Supplementary note: computed effects of mutations in a nanobody against a HicB family antitoxin

The target was a type II toxin-antitoxin system HicB family antitoxin from Actinomycetes, and the sequence used may be a single domain of it. In such systems the HicB protein neutralizes its partner toxin, HicA. The site considered here was formed mostly by strands and their connecting loops, with one contribution from a helix. The binder was a nanobody of 112 residues, and both chains were numbered sequentially along the sequences shown.

Target sequence: MATVRRDSRTTAFVDQERLRYFLAAVTPAKAEIVAEGGGWSVFIPGLPVAADGATVDEALDETVAALREYAEDWQDHLLDAPNHAANWGLVQLICLSDDAQLRDWLVGAGR
Starting binder sequence: EVQLVESGGGLVQAGGSLRLSCVASGINVSTSTLAWYRQPPGNERDWVATIVRSRTNYADSVKGRFTVSRDNAKNTLYLQMNSLEPEDTATYYCWDYKPRIWGQGTLVTVSS

Folding the sequences together gives this model.
Amino acid sequence: MATVRRDSRTTAFVDQERLRYFLAAVTPAKAEIVAEGGGWSVFIPGLPVAADGATVDEALDETVAALREYAEDWQDHLLDAPNHAANWGLVQLICLSDDAQLRDWLVGAGR
Amino acid sequence: EVQLVESGGGLVQAGGSLRLSCVASGINVSTSTLAWYRQPPGNERDWVATIVRSRTNYADSVKGRFTVSRDNAKNTLYLQMNSLEPEDTATYYCWDYKPRIWGQGTLVTVSS
């Protein structure tokens, strides 16, 4: 007896904001935001995402830029790399979010 | 203009130690967010460690064996590598997060 399998790739229409909200809820940033040395440092443990600035807003803005570069690099070079494949959800969250949403996500607000 | 120049690579036996240097110009290492990456032969560059102000962050594969530090007087970032394994063989690169500049790299070969 043969099992008939349909191609699992189908088109679905979903509200992008609902999808982003769900991804933000299940993918907490776990960013460390630290005031030291007359400025601010932001980094995400275990990821190559870090930045600093004279103010917390400046450091967060630079961290958003680092997140966008990580997502681009992931799509270009890291999709098939074993140690980065699990970050697909994070990359989608970055791509679906504007800068303000990513800043809120970094500080644990506005999921 | 920002420039990063790595040195200190070479051949070392497994279990050995090596210290890499990244000499910077055009930035102050003391206040910069800097990282080490490595590219094993035939593979993509892989993150090793980051230093942001007084905080350090390491990839799991090197945690406990590698240490990042700075020498502000020499404007130099260091990577102290202990308990080296053949899997640590790679070209090691220094990276500046802003303005996103790579160094030229230094080759580390760990023989069994």
């Amino acid at each position: 007896m043969a099992t008939v399998r349909r191609d699992s790739r189908t088109t679905a229409f979903v509200d992008q904001e609902r999808l982003r909200y769900f991804l933000a809820a299940v993918t907490p940033a776990k960013a460390e935001i630290v005031a030291e040395g007359g400025g601010w440092s932001v980094f995400i443990p275990g990821l190559p995402v870090a930045a600093d600035g004279a103010t917390v807003d400046e450091a967060l803005d630079e961290t958003v830029a680092a997140l966008r570069e990580y997502a681009e690099d992931w799509q270009d070079h890291l999709l098939d790399a074993p140690n980065h494949a699990a970050n697909w959800g994070l990359v989608q969250l970055i791509c679906l979010s504007d800068d303000a949403q990513l800043r809120d996500w970094l500080v644990g607000a506005g999921r | 203009e920002v420039q990063l120049v790595e040195s200190g690579g070479g051949l070392v036996q497994a279990g050995g130690s090596l210290r890499l240097s990244c000499v910077a110009s055009g930035i102050n290492v003391s206040t910069s967010t800097l990282a080490w990456y490595r590219q094993p032969p035939g593979n993509e560059r892989d993150w090793v460690a980051t230093i942001v102000r007084s905080r350090t962050n390491y990839a799991d594969s090197v945690k406990g064996r590698f240490t990042v530090s700075r020498d502000n007087a020499k404007n130099t970032l260091y990577l102290q590598m202990n308990s080296l394994e053949p899997e640590d063989t790679a070209t090691y690169y220094c990276w500046d997060y802003k303005p996103r500049i790579w160094g030229q790299g230094t080759l580390v070969t760990v023989s069994s």

On the target, the strand residues of the site were Val34, Glu36, Ser41, Val42, Phe43, Ile44, Val49, Ala50, Ala51 and Asp52. The loops supplied Gly37, Pro45, Gly46, Leu47, Pro48 and His77, and a helix supplied Glu69. The surface therefore combined nonpolar patches, acidic side chains and backbone groups open to hydrogen bonding.

In the starting binder, CDR2 covered much of this surface. Val52 lay against target Ser41 and Phe43, Arg53 reached Glu36, Ser41 and Asp52, Ser54 hydrogen-bonded to Glu36, and Asn57 hydrogen-bonded to the backbone of Ile44 and Gly46. In CDR1, Thr33 touched Ala50. In CDR3, Tyr97 contacted Pro48 and Ala50, while Lys98 and Arg100 formed salt bridges with Glu62 and Glu69. Two framework residues also took part: Glu44 met His77, and Trp47 met Gly46, Leu47 and Pro48. All structures and outcomes described here were computed, not measured, and although the effects are likely, none has been verified. Each mutant was compared with the running best, which at the outset was the starting binder.

The P99K mutant, altered in CDR3, was predicted to engage the target more strongly than the running best did. Neither Pro99 nor Lys99 made a lasting contact with the target. The visible change was next door, where binder Lys98 exchanged its salt bridge with target Glu62 for one with Asp52. An added positive charge probably suited a surface carrying several acidic residues, although the contacts did not show this directly. P99K was carried forward.

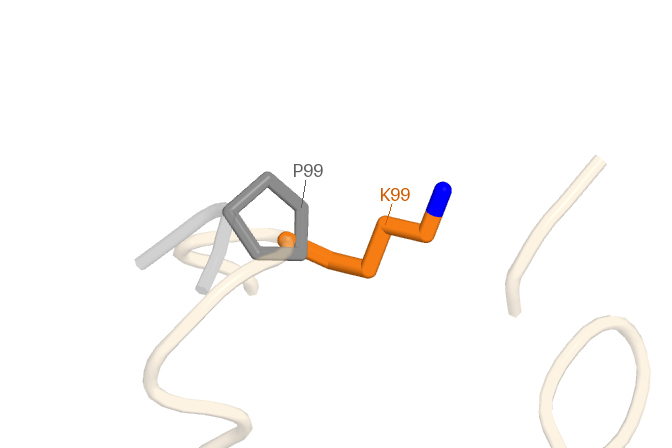
Close-up of P99K, with the old side chain in gray, the new one in orange and target residues, where drawn, in blue; here no target residue is close enough to be drawn. The close-ups each come from a single predicted structure, whose polar contacts are dashed; the text counts only contacts that most of the models share.

The next mutant combined R55P in CDR2 with Y97I in CDR3. In silico, its affinity declined relative to the running best. Arg55 had lain against target Val34 and Phe43, and Pro55 kept only Phe43. Tyr97 had hydrogen-bonded to the backbone of Pro48 and contacted Pro48 and Ala50, whereas Ile97 made only slight contact with Ala50. Isoleucine has no polar side-chain group with which to replace the hydrogen bond, which may have contributed, but the two mutations could not be separated. Neither was kept.

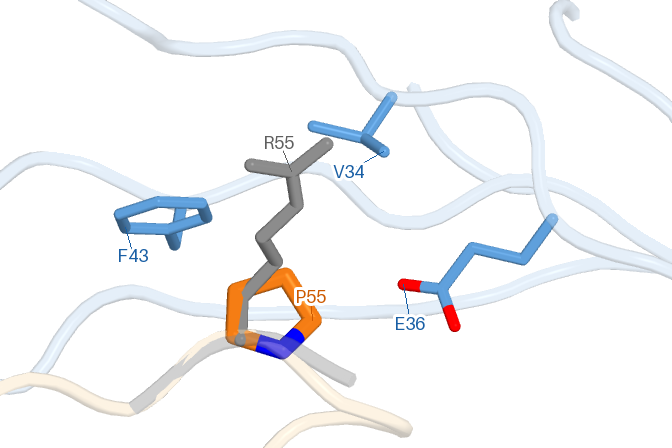
Close-up of R55P, with target residues Val34, Glu36 and Phe43.

The S54A/Y97S mutant, changed in CDR2 and CDR3, was built from the running best. Toward the target, it was predicted to be by far the weaker binder. Ser54 had hydrogen-bonded to Glu36 through both its backbone and its side chain, and Ala54 was left with marginal contact there. Ser97 lost every lasting contact that Tyr97 had made with Pro48 and Ala50. A new hydrogen bond from binder Arg53 to the backbone of Gly37 evidently did not compensate. Both mutations removed interactions, so the large loss could not be assigned to either, and the running best was unchanged.

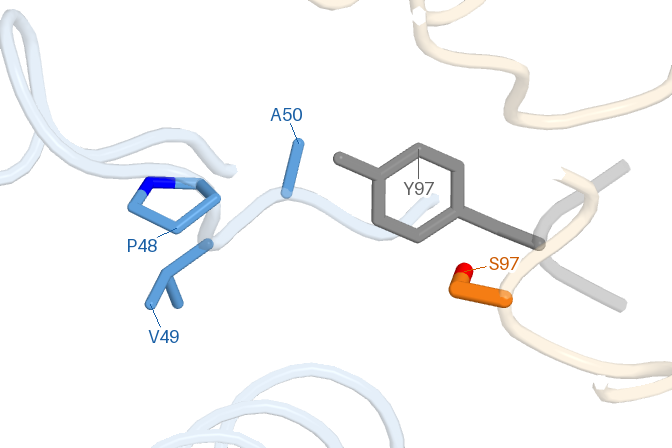
Close-up of Y97S, with target residues Pro48, Val49 and Ala50.

For this binder, R53K, a single mutation in CDR2, was predicted to hinder binding. Arg53 had contacted target Glu36 and Gly39 and hydrogen-bonded to Ser41. Lys53 still touched Glu36 and Ser41, but without the hydrogen bond, and neighboring Arg55 lost its contact with Val34. Since both side chains are positively charged, charge alone could not explain the decline; the lost hydrogen bond was a plausible contributor. The mutation was dropped.

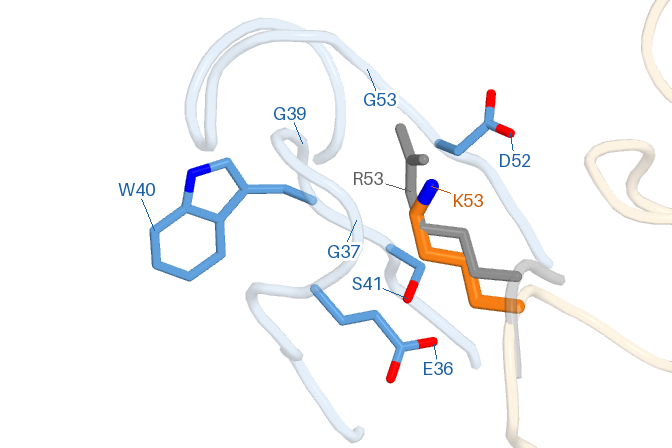
Close-up of R53K, with target residues including Glu36, Gly39, Ser41 and Asp52.

The S32Y/N57G/R100H mutant, with one change in each CDR, was predicted to engage the target far less strongly than the running best did. Residue 32 touched Asp52 only lightly before and after. Asn57 had hydrogen-bonded to the backbone of Ile44, Gly46 and Leu47 and lain against Phe43 and Pro45; Gly57 retained little beyond a faint contact with Phe43. His100 replaced the salt bridge of Arg100 to Glu69 with a hydrogen bond. Elsewhere, Ser54 lost its backbone hydrogen bond to Glu36, and Arg55 left Phe43 for a salt bridge with Glu32. Glycine has no side chain with which to replace the contacts of asparagine, a likely part of the loss, but the share of each mutation remained unknown. None was retained.

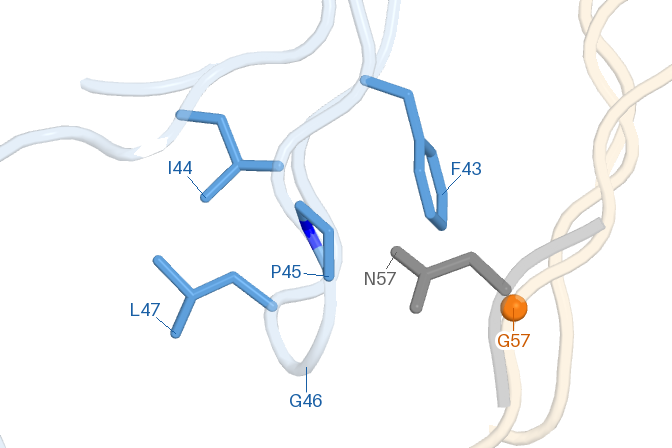
Close-up of N57G, with target residues Phe43, Ile44, Pro45, Gly46 and Leu47.

The S32N/V52T mutant carried one change in CDR1 and one in CDR2. In silico, its affinity declined sharply relative to the running best. In the running best, Ser32 grazed Asp52, and Val52 lay against Ser41 and Phe43. The model did not place either new side chain reliably, so its contacts could not account for the result. Threonine is more polar than valine, which may have suited the contact with Phe43 less well, but S32N was not tested apart from it. The running best stood.

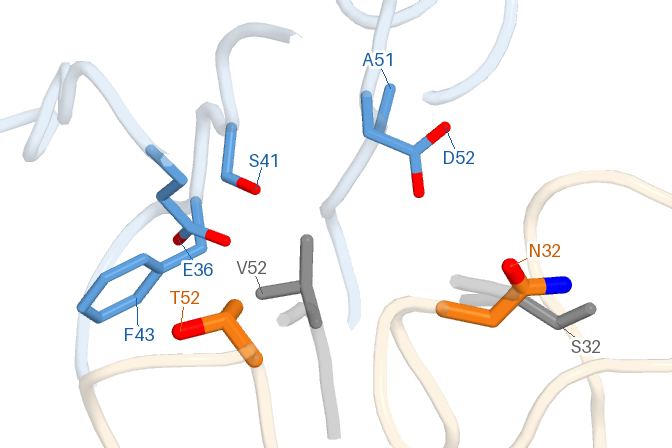
Close-up of V52T and S32N, with target residues Glu36, Ser41, Phe43, Ala51 and Asp52.

The R100N mutant, changed only in CDR3, was built from the running best. Toward the target, it was predicted to be the weaker binder. Arg100 had formed a salt bridge with Glu69, on the target's helix, and Asn100 made no lasting contact. Binder Tyr97 also lost its contact with Pro48. Asparagine is uncharged and shorter than arginine, so the loss of the charge pair probably explained at least part of the decline. Arg100 was kept.

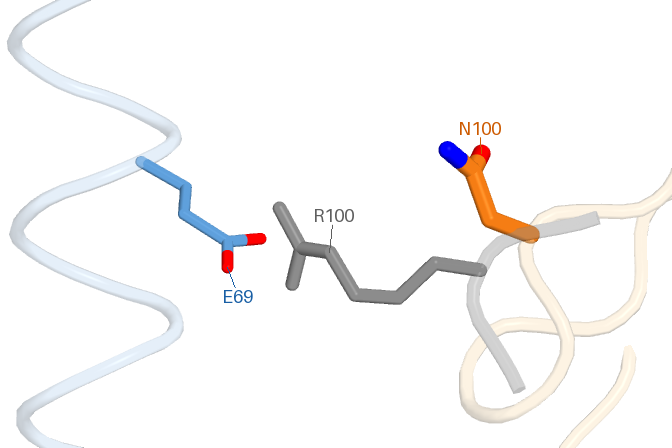
Close-up of R100N, with target residue Glu69.

For this binder, T31F/V52H/N57V, one mutation in CDR1 and two in CDR2, was predicted to hinder binding strongly. In the running best, Thr31 made slight contact with Asp52, Val52 met Ser41 and Phe43, and Asn57 hydrogen-bonded to the backbone of Ile44, Gly46 and Leu47. None of the three replacements was positioned with confidence, so their new contacts could not be read. Valine cannot make the side-chain hydrogen bonds that Asn57 had supplied, which may have been one cause among several. All three mutations were discarded.

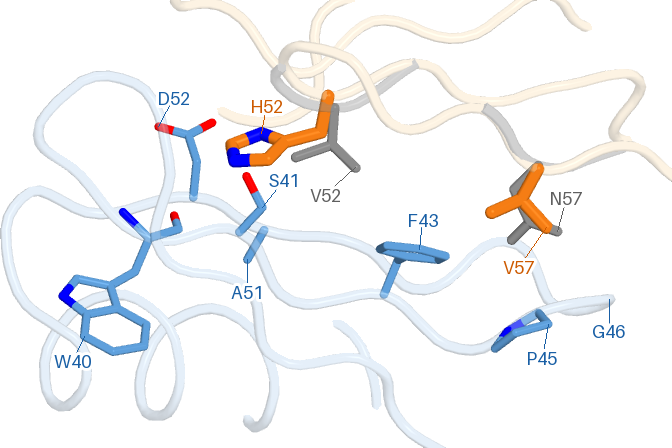
Close-up of V52H and N57V, with the mutant laid onto the earlier design's pose and target residues including Ser41, Phe43, Pro45, Gly46 and Asp52.

The T33I/R53H mutant, altered in CDR1 and CDR2, was predicted to engage the target more strongly than the running best did. Thr33 had hydrogen-bonded to Asp52; Ile33 instead lay against Ala50, Ala51 and Asp52. His53 kept contact with Glu36 and gained a hydrogen bond to Asp52, while giving up Gly39 and the hydrogen bond to Ser41. Val52 no longer touched Ser41. The larger, nonpolar isoleucine probably suited the two alanines, but the gain belonged to the pair as tested. Both mutations were carried forward.

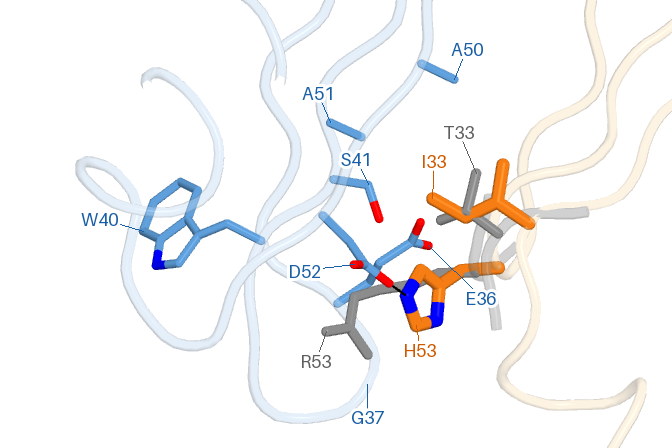
Close-up of R53H and T33I, with target residues including Glu36, Ser41, Ala50, Ala51 and Asp52.

The S54K mutant carried a single change in CDR2. In silico, its affinity declined relative to the running best. Ser54 had hydrogen-bonded to Glu36, and Lys54 made only weak contact with the same residue. Lysine could in principle pair with a glutamate, but no such salt bridge was modelled, and the lost hydrogen bond was the likelier influence. Ser54 stayed in place.

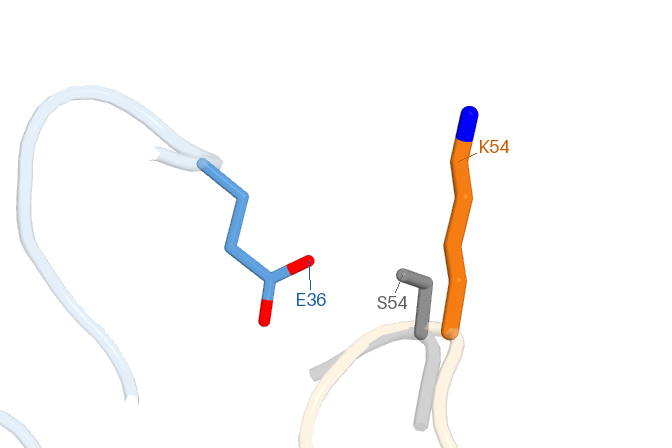
Close-up of S54K, with target residue Glu36.

The V52I/H53R/Y97Q mutant, with two changes in CDR2 and one in CDR3, was built from the running best. Toward the target, it was predicted to be the stronger binder. Val52 had touched Phe43 and Ala50, whereas Ile52 lay against Ser41, Ala50 and Ala51. H53R restored the arginine of the starting binder; it met Glu36 but lacked the hydrogen bond that His53 had made to Asp52. Gln97 gave up the contacts of Tyr97 with Pro48 and Ala50 and hydrogen-bonded to the backbone of Ala50. Isoleucine's extra nonpolar bulk may have helped beside the alanines, although the three contributions could not be separated. All three mutations were carried forward.

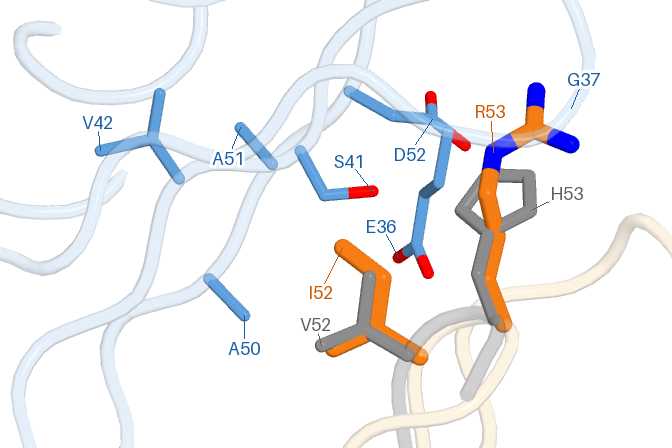
Close-up of V52I and H53R, with target residues including Glu36, Ser41, Ala50, Ala51 and Asp52.

For this binder, I33K/R100N, in CDR1 and CDR3, was predicted to hinder binding strongly. Ile33 had lain against Ala50 and Ala51, which Lys33 scarcely reached. Asn100 again lacked the salt bridge to Glu69. Contacts of Glu44 with His77, Ile52 with Ser41 and Arg55 with Val34 also disappeared, while Arg53 gained Gly39 and Arg55 gained a salt bridge with Glu32. A charged lysine was probably a poor match for the alanines, but R100N had been unfavorable alone in an earlier background, so the blame could not be divided. Neither mutation was kept.

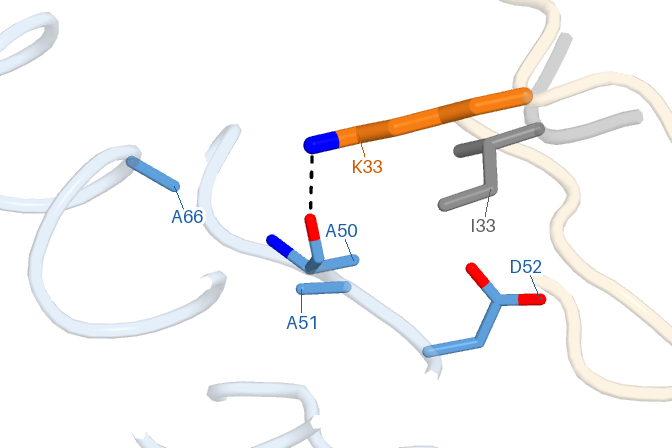
Close-up of I33K, with target residues Ala50, Ala51, Asp52 and Ala66.

The I52F/R55L mutant, changed twice in CDR2, was predicted to engage the target about as strongly as the running best did. Phe52 kept Ser41 and Ala50 and exchanged Ala51 for Phe43. Leu55 kept Phe43 and touched Glu36, but lost Val34 and the salt bridge that Arg55 had formed with Glu36. New nonpolar contact may have offset the lost charge pair, though opposing effects of the two mutations could not be excluded. The running best was left unchanged.

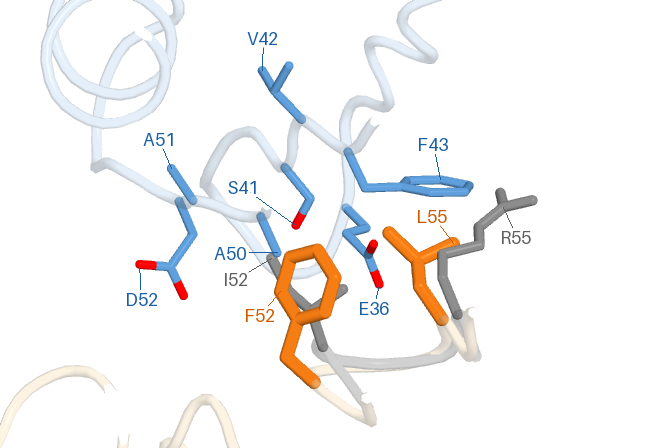
Close-up of I52F and R55L, with target residues including Glu36, Ser41, Phe43, Ala50 and Ala51.

The I52R/R100A mutant had changes in CDR2 and CDR3. In silico, its affinity declined sharply relative to the running best. Ile52 had lain against Ser41, Ala50 and Ala51, and Arg100 had paired with Glu69. Neither replacement was modelled in a dependable position. Alanine cannot form a salt bridge, and a charged arginine probably suited the nonpolar surface near residue 52 poorly, but the individual effects were not resolved. Both mutations were dropped.

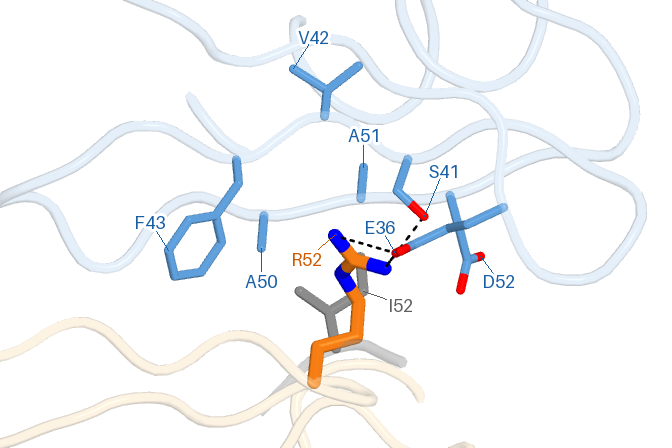
Close-up of I52R, with target residues including Glu36, Ser41, Phe43, Ala50 and Ala51.

The R53Q mutant, a single change in CDR2, was built from the running best. Toward the target, it was predicted to be neither appreciably stronger nor weaker. Arg53 and Gln53 both lay against Glu36, with no other lasting contact at either. The similar contact was consistent with the similar outcome and suggested that a positive charge was not essential here in this background. Arg53 was retained.

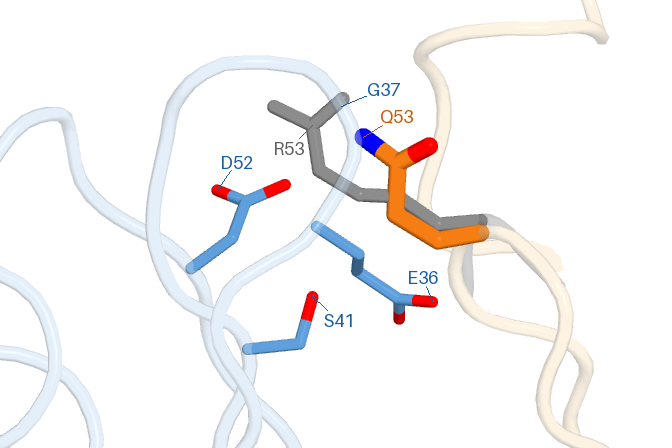
Close-up of R53Q, with target residues Glu36, Gly37, Ser41 and Asp52.

For this binder, R55I, also in CDR2, was predicted to be nearly binding-neutral. Arg55 had contacted Val34 and Phe43 and formed a salt bridge with Glu36. Ile55 kept all three neighbors in contact but lost the salt bridge, while Ile52 additionally touched Asp52. Nonpolar contact with Val34 and Phe43 probably made up for the missing charge pair. The mutation was not carried forward.

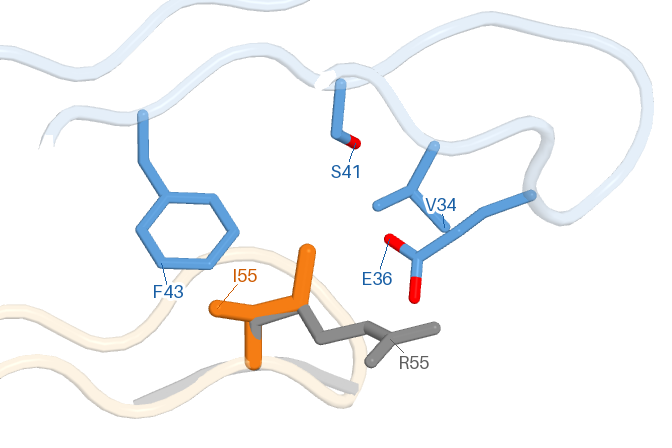
Close-up of R55I, with target residues Val34, Glu36, Ser41 and Phe43.

The S54K mutant, now made in the background containing Ile52, Arg53 and Gln97, was predicted to engage the target about as strongly as the running best did. As before, the hydrogen bond from Ser54 to Glu36 gave way to slight contact by Lys54. The same mutation had been unfavorable in the earlier background, and the contacts did not explain the difference. Ser54 was kept.

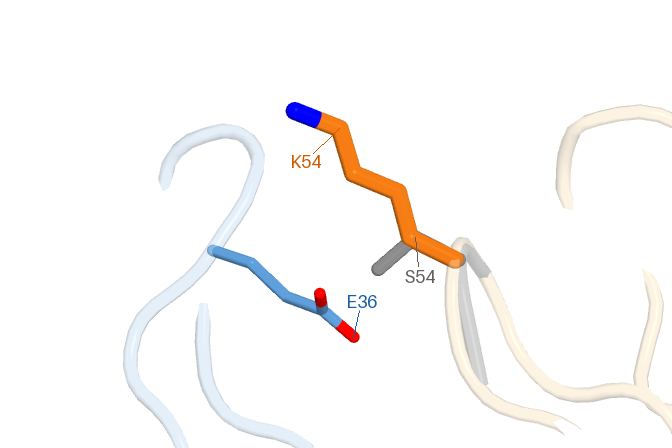
Close-up of S54K in the later background, with target residue Glu36.

The overall best design was therefore the V52I/H53R/Y97Q mutant. It differed from the starting binder by T33I, V52I, Y97Q and P99K, with Arg53 back in its original state, and was predicted to bind far more strongly than the starting binder.

Final binder sequence: EVQLVESGGGLVQAGGSLRLSCVASGINVSTSILAWYRQPPGNERDWVATIIRSRTNYADSVKGRFTVSRDNAKNTLYLQMNSLEPEDTATYYCWDQKKRIWGQGTLVTVSS

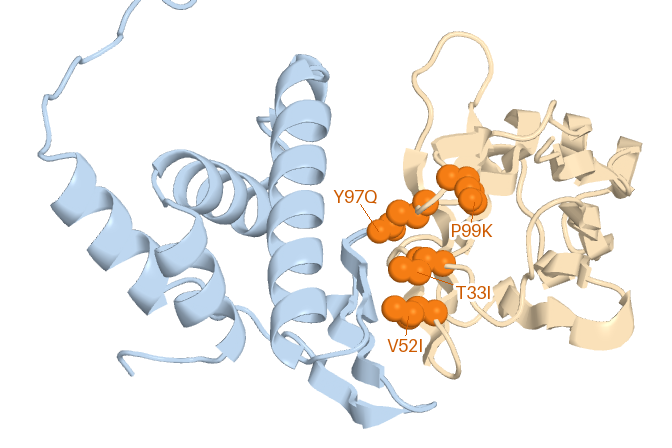
The whole final complex, with the target in pale blue, the binder in pale orange and the side chains that differ from the start as orange spheres.

Taken together, the predictions favored a binder that matched each part of this target with a different kind of side chain. Beside Ala50 and Ala51, they favored nonpolar residues at binder positions 33 and 52. Isoleucine appeared at both in the final design, phenylalanine at 52 was tolerated alongside R55L, and the polar or charged replacements at 52, like lysine at 33, occurred only in much weaker combinations. Near Glu69, arginine at position 100 was the best choice tried: asparagine was unfavorable alone, and histidine and alanine appeared only in combinations that fared far worse.

At position 57, the predictions favored keeping asparagine, whose side chain hydrogen-bonded to the backbone of Ile44, Gly46 and Leu47. Glycine and valine there both accompanied large losses, though never alone. At position 97, glutamine, with its hydrogen bond to the backbone of Ala50, belonged to a favorable combination, whereas isoleucine and serine belonged to unfavorable ones. Lysine at position 99 was favorable alone, despite having no direct contact to explain it.

The rest of CDR2 was more forgiving or more dependent on background. Position 55 accepted arginine or isoleucine against Val34 and Phe43, and leucine in a neutral pair, while proline appeared in a weaker one. At position 53, lysine was unfavorable early, but glutamine matched arginine later. Serine at 54 remained the safer choice, since lysine was unfavorable in one background and neutral in another. Lys98, Glu44 and Trp47 contacted Asp52, His77 and the Gly46 to Pro48 loop, respectively, but were never varied, so their importance remained untested. The main features to avoid were charge against the alanine patch, loss of the positive charge facing Glu69, and loss of the side-chain hydrogen bonds at position 57.